# Fitting a nanobody to a bacterial HEPN domain protein

A surface that mixes oily side chains with clustered acids poses a chemical problem: a binder must cover the former without stripping water from charges it cannot satisfy. This largely helical site on a bacterial HEPN domain-containing protein is such a surface, and the binder was a nanobody. All structures, and all verdicts on whether an edit helped, hurt or left binding unchanged, came from computation rather than measurement.

Target sequence: MRPIDKNLAEWKSSLCGSVDVGGLYSRNAIAHKWKAPFRSLTLREIVAWRTQDLLEQSLLLYDTNHLLGARILLRSAFETVSVLIYINQLTRKVLSGKLDFHEFSEKTSILLLGSRDSSTMHKAINIVTVIEKCDARYPGLKDLYASLSESAHPNYEGTCIGYSVVDRKNYITTFSNRWKALYSKSHIQNIELCTTVFYSEYNEEWPDAFEDLELWITQNDDKLEATK

Starting nanobody: DVQLQESGGGSVQAGGSLTLSCTASGLFVAYLPLGWYRQAPGKERELIATINPGGRAKYKDSVQGRFIITRDNTGDNTKSTVTLQMNRLKPEDTAVYYCNTYSPVYNEETWGQGTRVTVSS

Backbone model:
Amino acid sequence: MRPIDKNLAEWKSSLCGSVDVGGLYSRNAIAHKWKAPFRSLTLREIVAWRTQDLLEQSLLLYDTNHLLGARILLRSAFETVSVLIYINQLTRKVLSGKLDFHEFSEKTSILLLGSRDSSTMHKAINIVTVIEKCDARYPGLKDLYASLSESAHPNYEGTCIGYSVVDRKNYITTFSNRWKALYSKSHIQNIELCTTVFYSEYNEEWPDAFEDLELWITQNDDKLEATK
Amino acid sequence: DVQLQESGGGSVQAGGSLTLSCTASGLFVAYLPLGWYRQAPGKERELIATINPGGRAKYKDSVQGRFIITRDNTGDNTKSTVTLQMNRLKPEDTAVYYCNTYSPVYNEETWGQGTRVTVSS
Repeated sequence: MRPIDKNLAEWKSSLCGSVDVGGLYSRNAIAHKWKAPFRSLTLREIVAWRTQDLLEQSLLLYDTNHLLGARILLRSAFETVSVLIYINQLTRKVLSGKLDFHEFSEKTSILLLGSRDSSTMHKAINIVTVIEKCDARYPGLKDLYASLSESAHPNYEGTCIGYSVVDRKNYITTFSNRWKALYSKSHIQNIELCTTVFYSEYNEEWPDAFEDLELWITQNDDKLEATK
Repeated sequence: DVQLQESGGGSVQAGGSLTLSCTASGLFVAYLPLGWYRQAPGKERELIATINPGGRAKYKDSVQGRFIITRDNTGDNTKSTVTLQMNRLKPEDTAVYYCNTYSPVYNEETWGQGTRVTVSS
């Protein structure tokens, strides 16, 4: 059994089945009058569920030699993890005074509930900007995401490189499925990168940011009530 | 595998300073938090400082303000160097100091071999 097989199975078995608002009130009655912490927790767990699902399927496609599909799903997994990264970035902005709490709360509402007005949906998160802002923390992540995006689009890489070789000397173009040859060596490692980024954001960054936010809300509750 | 190697231990008089270093190597090790632990003679191993990949540090109360942990992740995501600057050392700081991390890739906790610090009165 590969380490990644065990990792994904343990992740699946550990997925949070429910979130209890009453439990949050018991933890901190002042902080949890406000909906943003609950939405943050809910989004964290949704990211955990969606990322595990996508990585498991990406691995299945890899194992059955469907490398293009495996890469497309891996890209989606990184985009999913970017939602959690974004929440952690926004929370730190609130704590530093660079983002108004009520604006933060609105952003968590849009992320969790979506927009029924499709004209605002794709502005909820700028994934490229989120990944660029954390490149110093995760060196190589930006370049990998760009590479996965090139594979996912019907562009030069997604069509010509993936399916043809040109022999300019003999004026012959040969068609074949080249995705396995191009990308099979790195795919498992790239899944492992995604799990490592997720681990850092889910187990390290989010818990610290969440506790700091609870304390901050408690210290600022009167001001927050006056400005709602 | 993740590999951790501590260095910089030695003997100093109380009030002195030492700098410990941990060189970490391994797949995606630059993305992992690193921790410093110490074990005094006859005592259990204790966590004294951690640093996340972004450089945010946490300290045990007994070393807060005296110890400074910093991290260099420049370039390669397979390498990281963490430095523990220990100032105003006390005889109570005498211990073997260990660097530690957990790797999700290998599903295992990794420890260095330790470096000894002796602080004399």

Numbering runs sequentially along each chain, not by an antibody scheme. Edited positions always belong to the binder. Each design was built on, and compared with, the best so far, called the working design.

## Design 1

The edits were Y to N at position 31, R to K at 56 and P to Y at 104. Y31, in CDR1, lay against target Y138, P139, L193, T196 and V197 and hydrogen-bonded to the P139 backbone. R56, in CDR2, formed salt bridges with target E205 and D208 beside the like-charged R92. P104, in CDR3, met target N7 and Y199.

Computed binding went down. N31 kept the hydrogen bond but packed only against L193, and K56 paired only with D208. These losses probably outweighed Y104's new contacts with target T196 and E204.

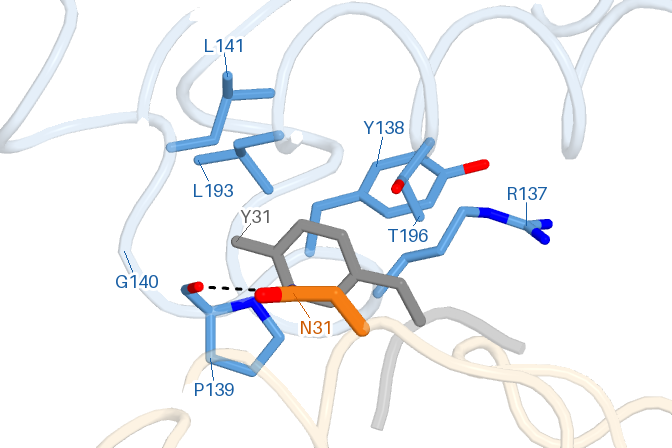
Y to N at 31 near target Y138, P139 and L193, with the old side chain gray, the new one orange and target residues blue. The close-ups each come from a single predicted structure, whose polar contacts are dashed; the description keeps to bonds found in a majority of the models.

## Design 2

CDR1 received F to V at position 28, A to T at 30 and Y to R at 31. F28 rested on target Q189, E192 and L193, A30 grazed target R137, and Y31 covered its largely nonpolar patch.

Computed binding fell sharply, and no reliable pose emerged. Removing two aromatic rings and introducing a charge there may have been too costly.

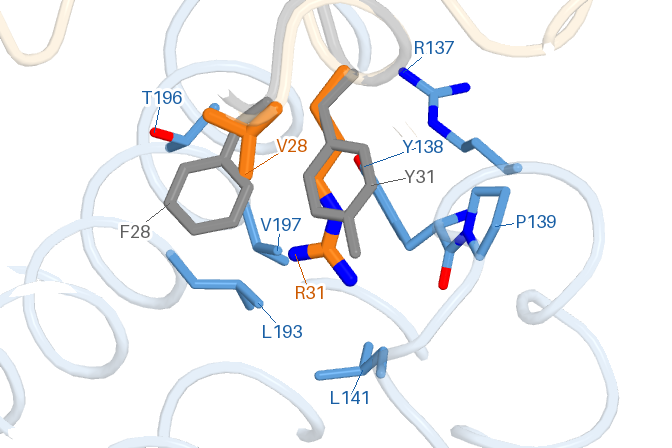
Y to R at 31 and F to V at 28, overlaid on the earlier pose near target Y138, P139 and L193.

## Design 3

A single edit, Y to L at position 31, replaced the ring lying between target P139 and L193.

This alone sent computed binding far down and left the placement uncertain. Hydrophobicity was apparently insufficient: leucine has neither tyrosine's flat face nor its hydrogen-bonding tip.

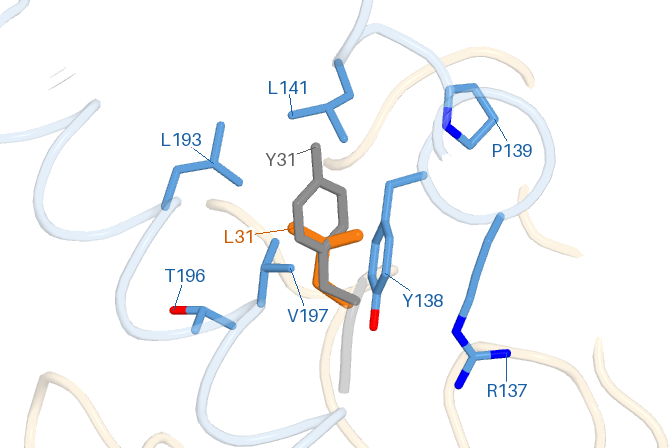
Y to L at 31 among target Y138, P139, L193 and V197.

## Design 4

P to K at position 33 changed a CDR1 residue that leaned on target E204.

Computed binding rose greatly, making this the working design. K33 still packed against E204, and binder P104 gained contact with target T196. No salt bridge appeared, so the contacts hardly explain the gain. A positive charge near the acids, or a freer backbone, might have helped.

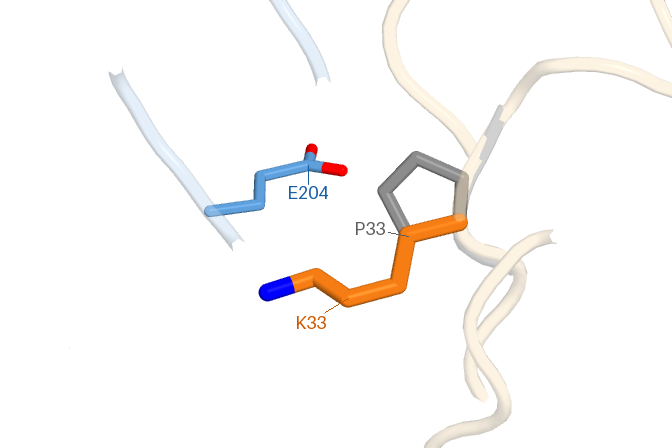
P to K at 33 beside target E204.

## Design 5

This design combined N to L at position 52, G to S at 54 and Y to F at 102. In CDR2, N52 hydrogen-bonded to target E205 and G54 skimmed target R137. Y102, in CDR3, rested on target Y199.

Computed binding went up, and all three edits were carried forward. L52 packed along target E204, E205 and D208, S54 took over hydrogen bonding to E205, and F102 stayed on Y199. Binder K33 now formed a salt bridge with E204. Adding packing while keeping E205 satisfied plausibly helped, though no edit was isolated.

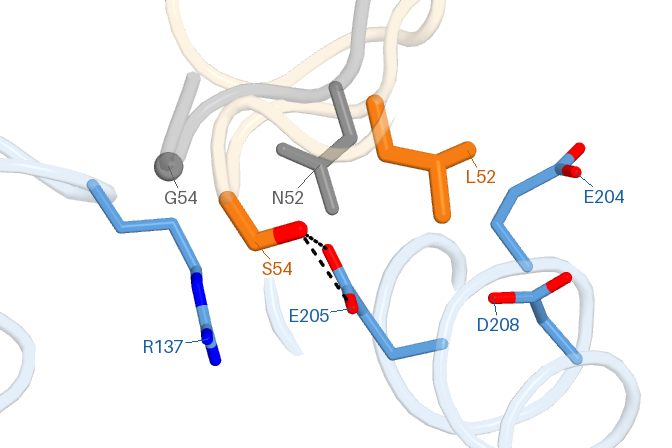
N to L at 52 and G to S at 54 near target E204, E205 and D208.

## Design 6

Next came F to S at position 28, L to R at 32 and Y to K at 106. F28 covered target Q189, E192, L193 and T196, L32 brushed target T196 and S200, and Y106 had no consistent partner.

The result was higher computed binding and a new working design. S28 touched only T196, R32 scarcely reached it, and K106 met target P3. Binder A30 and N73 settled against target P139, and binder P53 against Y138, although K33 lost its salt bridge. A smaller residue at 28 may have let the nanobody sit closer to that target loop.

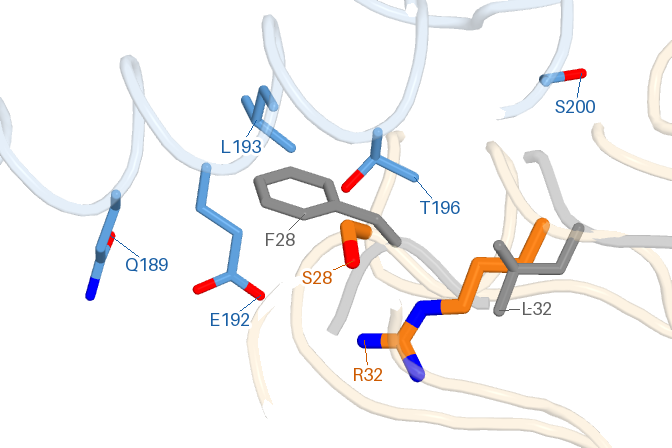
F to S at 28 and L to R at 32 near target E192, L193 and T196.

## Design 7

The edits were L to I at position 27, S to I at 28 and Y to T at 31. L27 touched target Q189 and E192, S28 touched T196, and Y31 now hydrogen-bonded to the backbones of both target P139 and L141.

Computed binding dropped steeply, with no dependable pose. Threonine was probably too short to replace tyrosine, and three beta-branched residues may have strained CDR1.

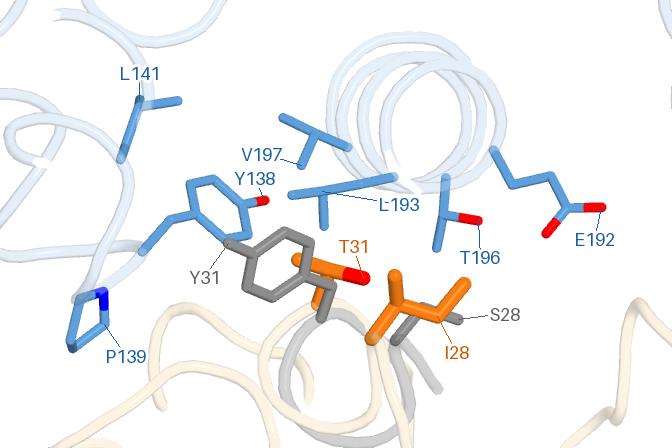
Y to T at 31 and S to I at 28 near target P139, L193 and T196.

## Design 8

S to K at position 54 came with R to D at 56 and P to M at 104. S54 touched target R137 and hydrogen-bonded to E205, R56 lay against target R92, and P104 packed on target Y199 while its backbone bonded to N7.

Computed binding went far down, and the complex could not be placed with confidence. Lysine near R137, aspartate near the target's acids or the loss of proline's rigidity could each have contributed.

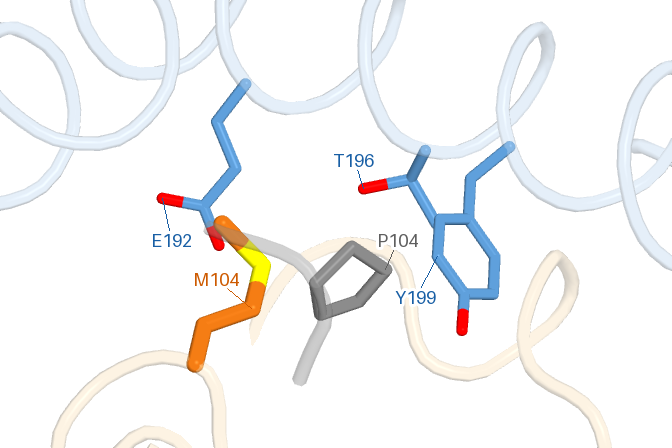
P to M at 104, overlaid on the earlier pose near target E192, T196 and Y199.

## Design 9

L to I at position 52 reshaped the side chain lying along target E204 and E205.

Computed binding held about steady, and leucine stayed. I52 touched the same two residues, suggesting that branching mattered little here.

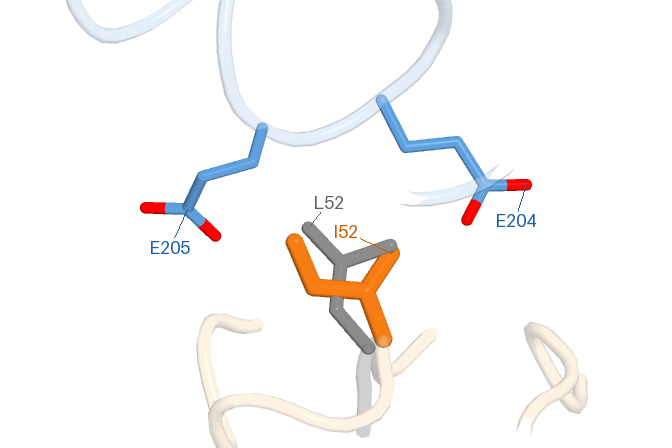
L to I at 52 beside target E204 and E205.

## Design 10

CDR1 took L to F at position 27, A to E at 30 and Y to F at 31. L27 met target Q189 and E192, A30 sat on target P139, and Y31 supplied packing and two backbone hydrogen bonds.

Down went computed binding. F27 shifted to Q189 and L193, E30 found no stable partner, and F31 kept most of the packing but neither hydrogen bond. The missing hydroxyl and the loosened hold on P139 were likely contributors.

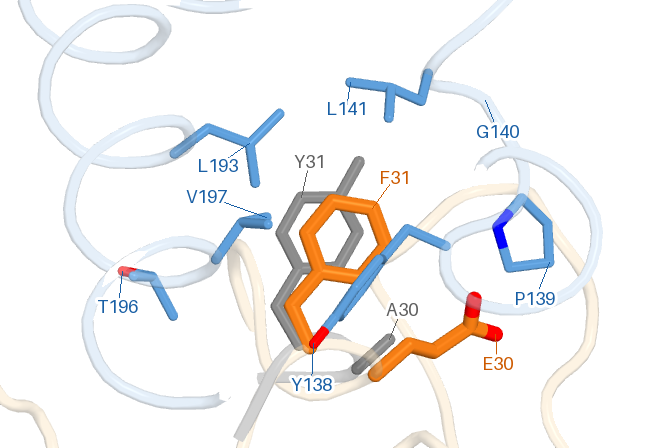
Y to F at 31 and A to E at 30 near target Y138, P139 and L141.

## Design 11

Y to D at position 31 was joined by V to N at 105 and K to R at 106. Y31 occupied its usual patch, V105 packed against target P3, I4, E192 and T195, and K106 touched P3.

Computed binding declined heavily, and the nanobody adopted a different pose. D31 hydrogen-bonded to target Y199, N105 grazed another surface around target V19, and R106 had no lasting contact. Making two packing residues polar probably undid the original fit.

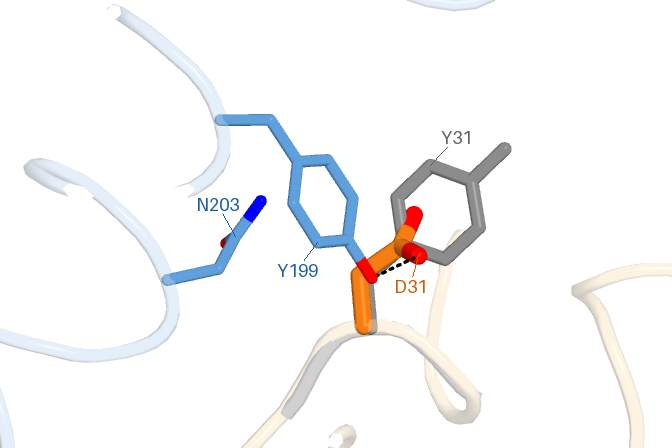
Y to D at 31 near target Y199 and N203, with the old binder overlaid on the new pose.

## Design 12

S to F at position 28 and R to L at 32 restored starting residues, alongside L to T at 52. S28 and, faintly, R32 touched target T196, while L52 lay along target E204 and E205.

A large fall in computed binding followed. F28 regained target Q189, E192 and L193, L32 remained peripheral, and T52 barely reached E205. The contacts with target Y138 and P139 gained in design 6 vanished, again suggesting that bulk at 28 hindered them, though reduced packing at 52 may also have hurt.

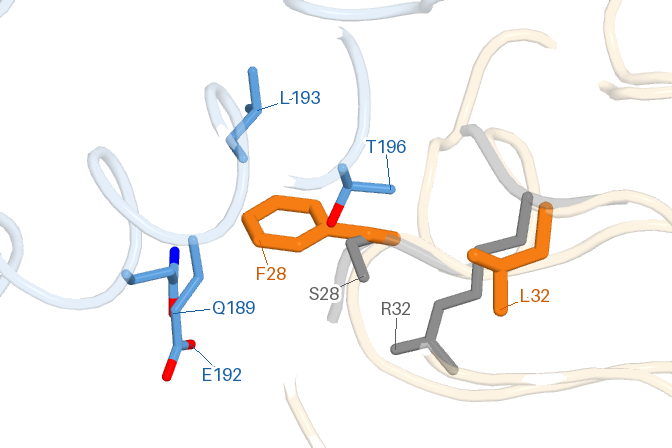
S to F at 28 and R to L at 32 near target Q189, E192, L193 and T196.

## Design 13

F to H at position 102 exchanged the ring resting on target Y199.

Computed binding was essentially unchanged, and phenylalanine was retained. H102 made the same contact, as tyrosine had, so various flat rings seemed to fit.

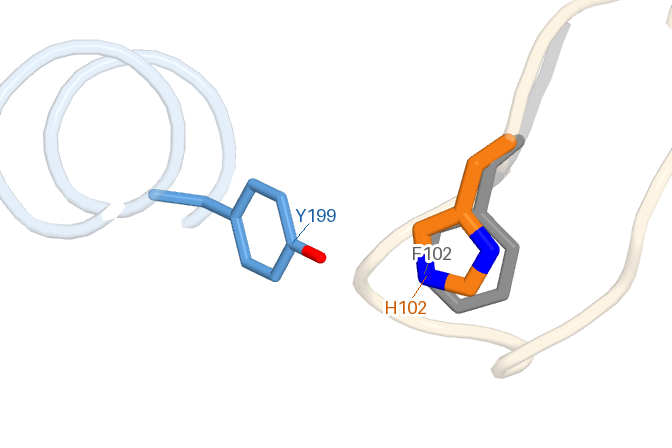
F to H at 102 beside target Y199.

## Design 14

The edits were Y to Q at position 31, F to Q at 102 and V to I at 105. Y31 spanned target P139 to V197, F102 lay on target Y199, and V105 nestled by target P3 and I4.

Computed binding sank far lower, without a trustworthy pose. Flexible amides probably could not stand in for two rings, and the effect of I105 could not be separated.

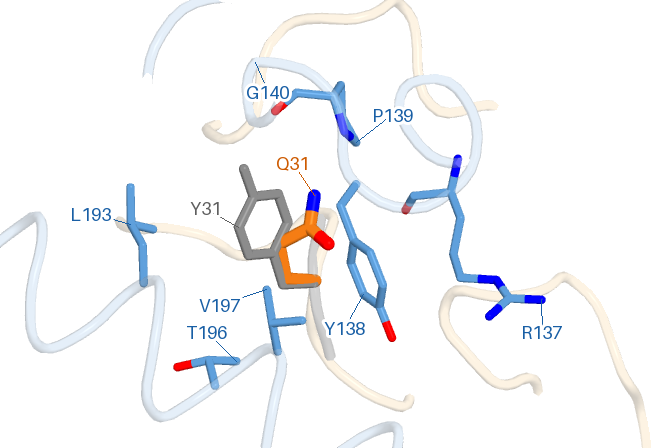
Y to Q at 31, overlaid on the earlier pose near target Y138, P139 and L193.

## What this target wants

Design 6 was the overall best, carrying S28, R32, K33, L52, S54, F102 and K106. Its modelled interface was confident and its computed binding far above the start.

Final nanobody: DVQLQESGGGSVQAGGSLTLSCTASGLSVAYRKLGWYRQAPGKERELIATILPSGRAKYKDSVQGRFIITRDNTGDNTKSTVTLQMNRLKPEDTAVYYCNTFSPVKNEETWGQGTRVTVSS

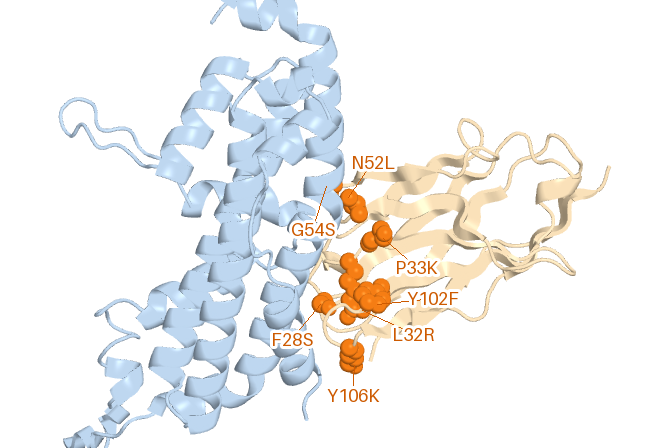
The final complex, with the target pale blue, the binder pale orange and side chains differing from the start as orange spheres.

The predictions favored, above all, tyrosine at binder position 31, packing among target Y138, P139, L193, T196 and V197 while hydrogen-bonding to the loop backbone. Every design replacing it fared worse, though only leucine was tested alone.

Facing target E204 and E205, they favored lysine at 33, the one gain traced to a single edit, with leucine or isoleucine at 52 and serine at 54. Position 102 accepted different rings against target Y199. Binder P104 and V105 held the surface around target Y199 and P3, and binder K58 paired with target D208.

On evidence from combined edits, the predictions also favored small residues at 28 and 30, and argued against acids at 30, 31 or 56, a short polar residue in place of L52, and polar replacements for V105.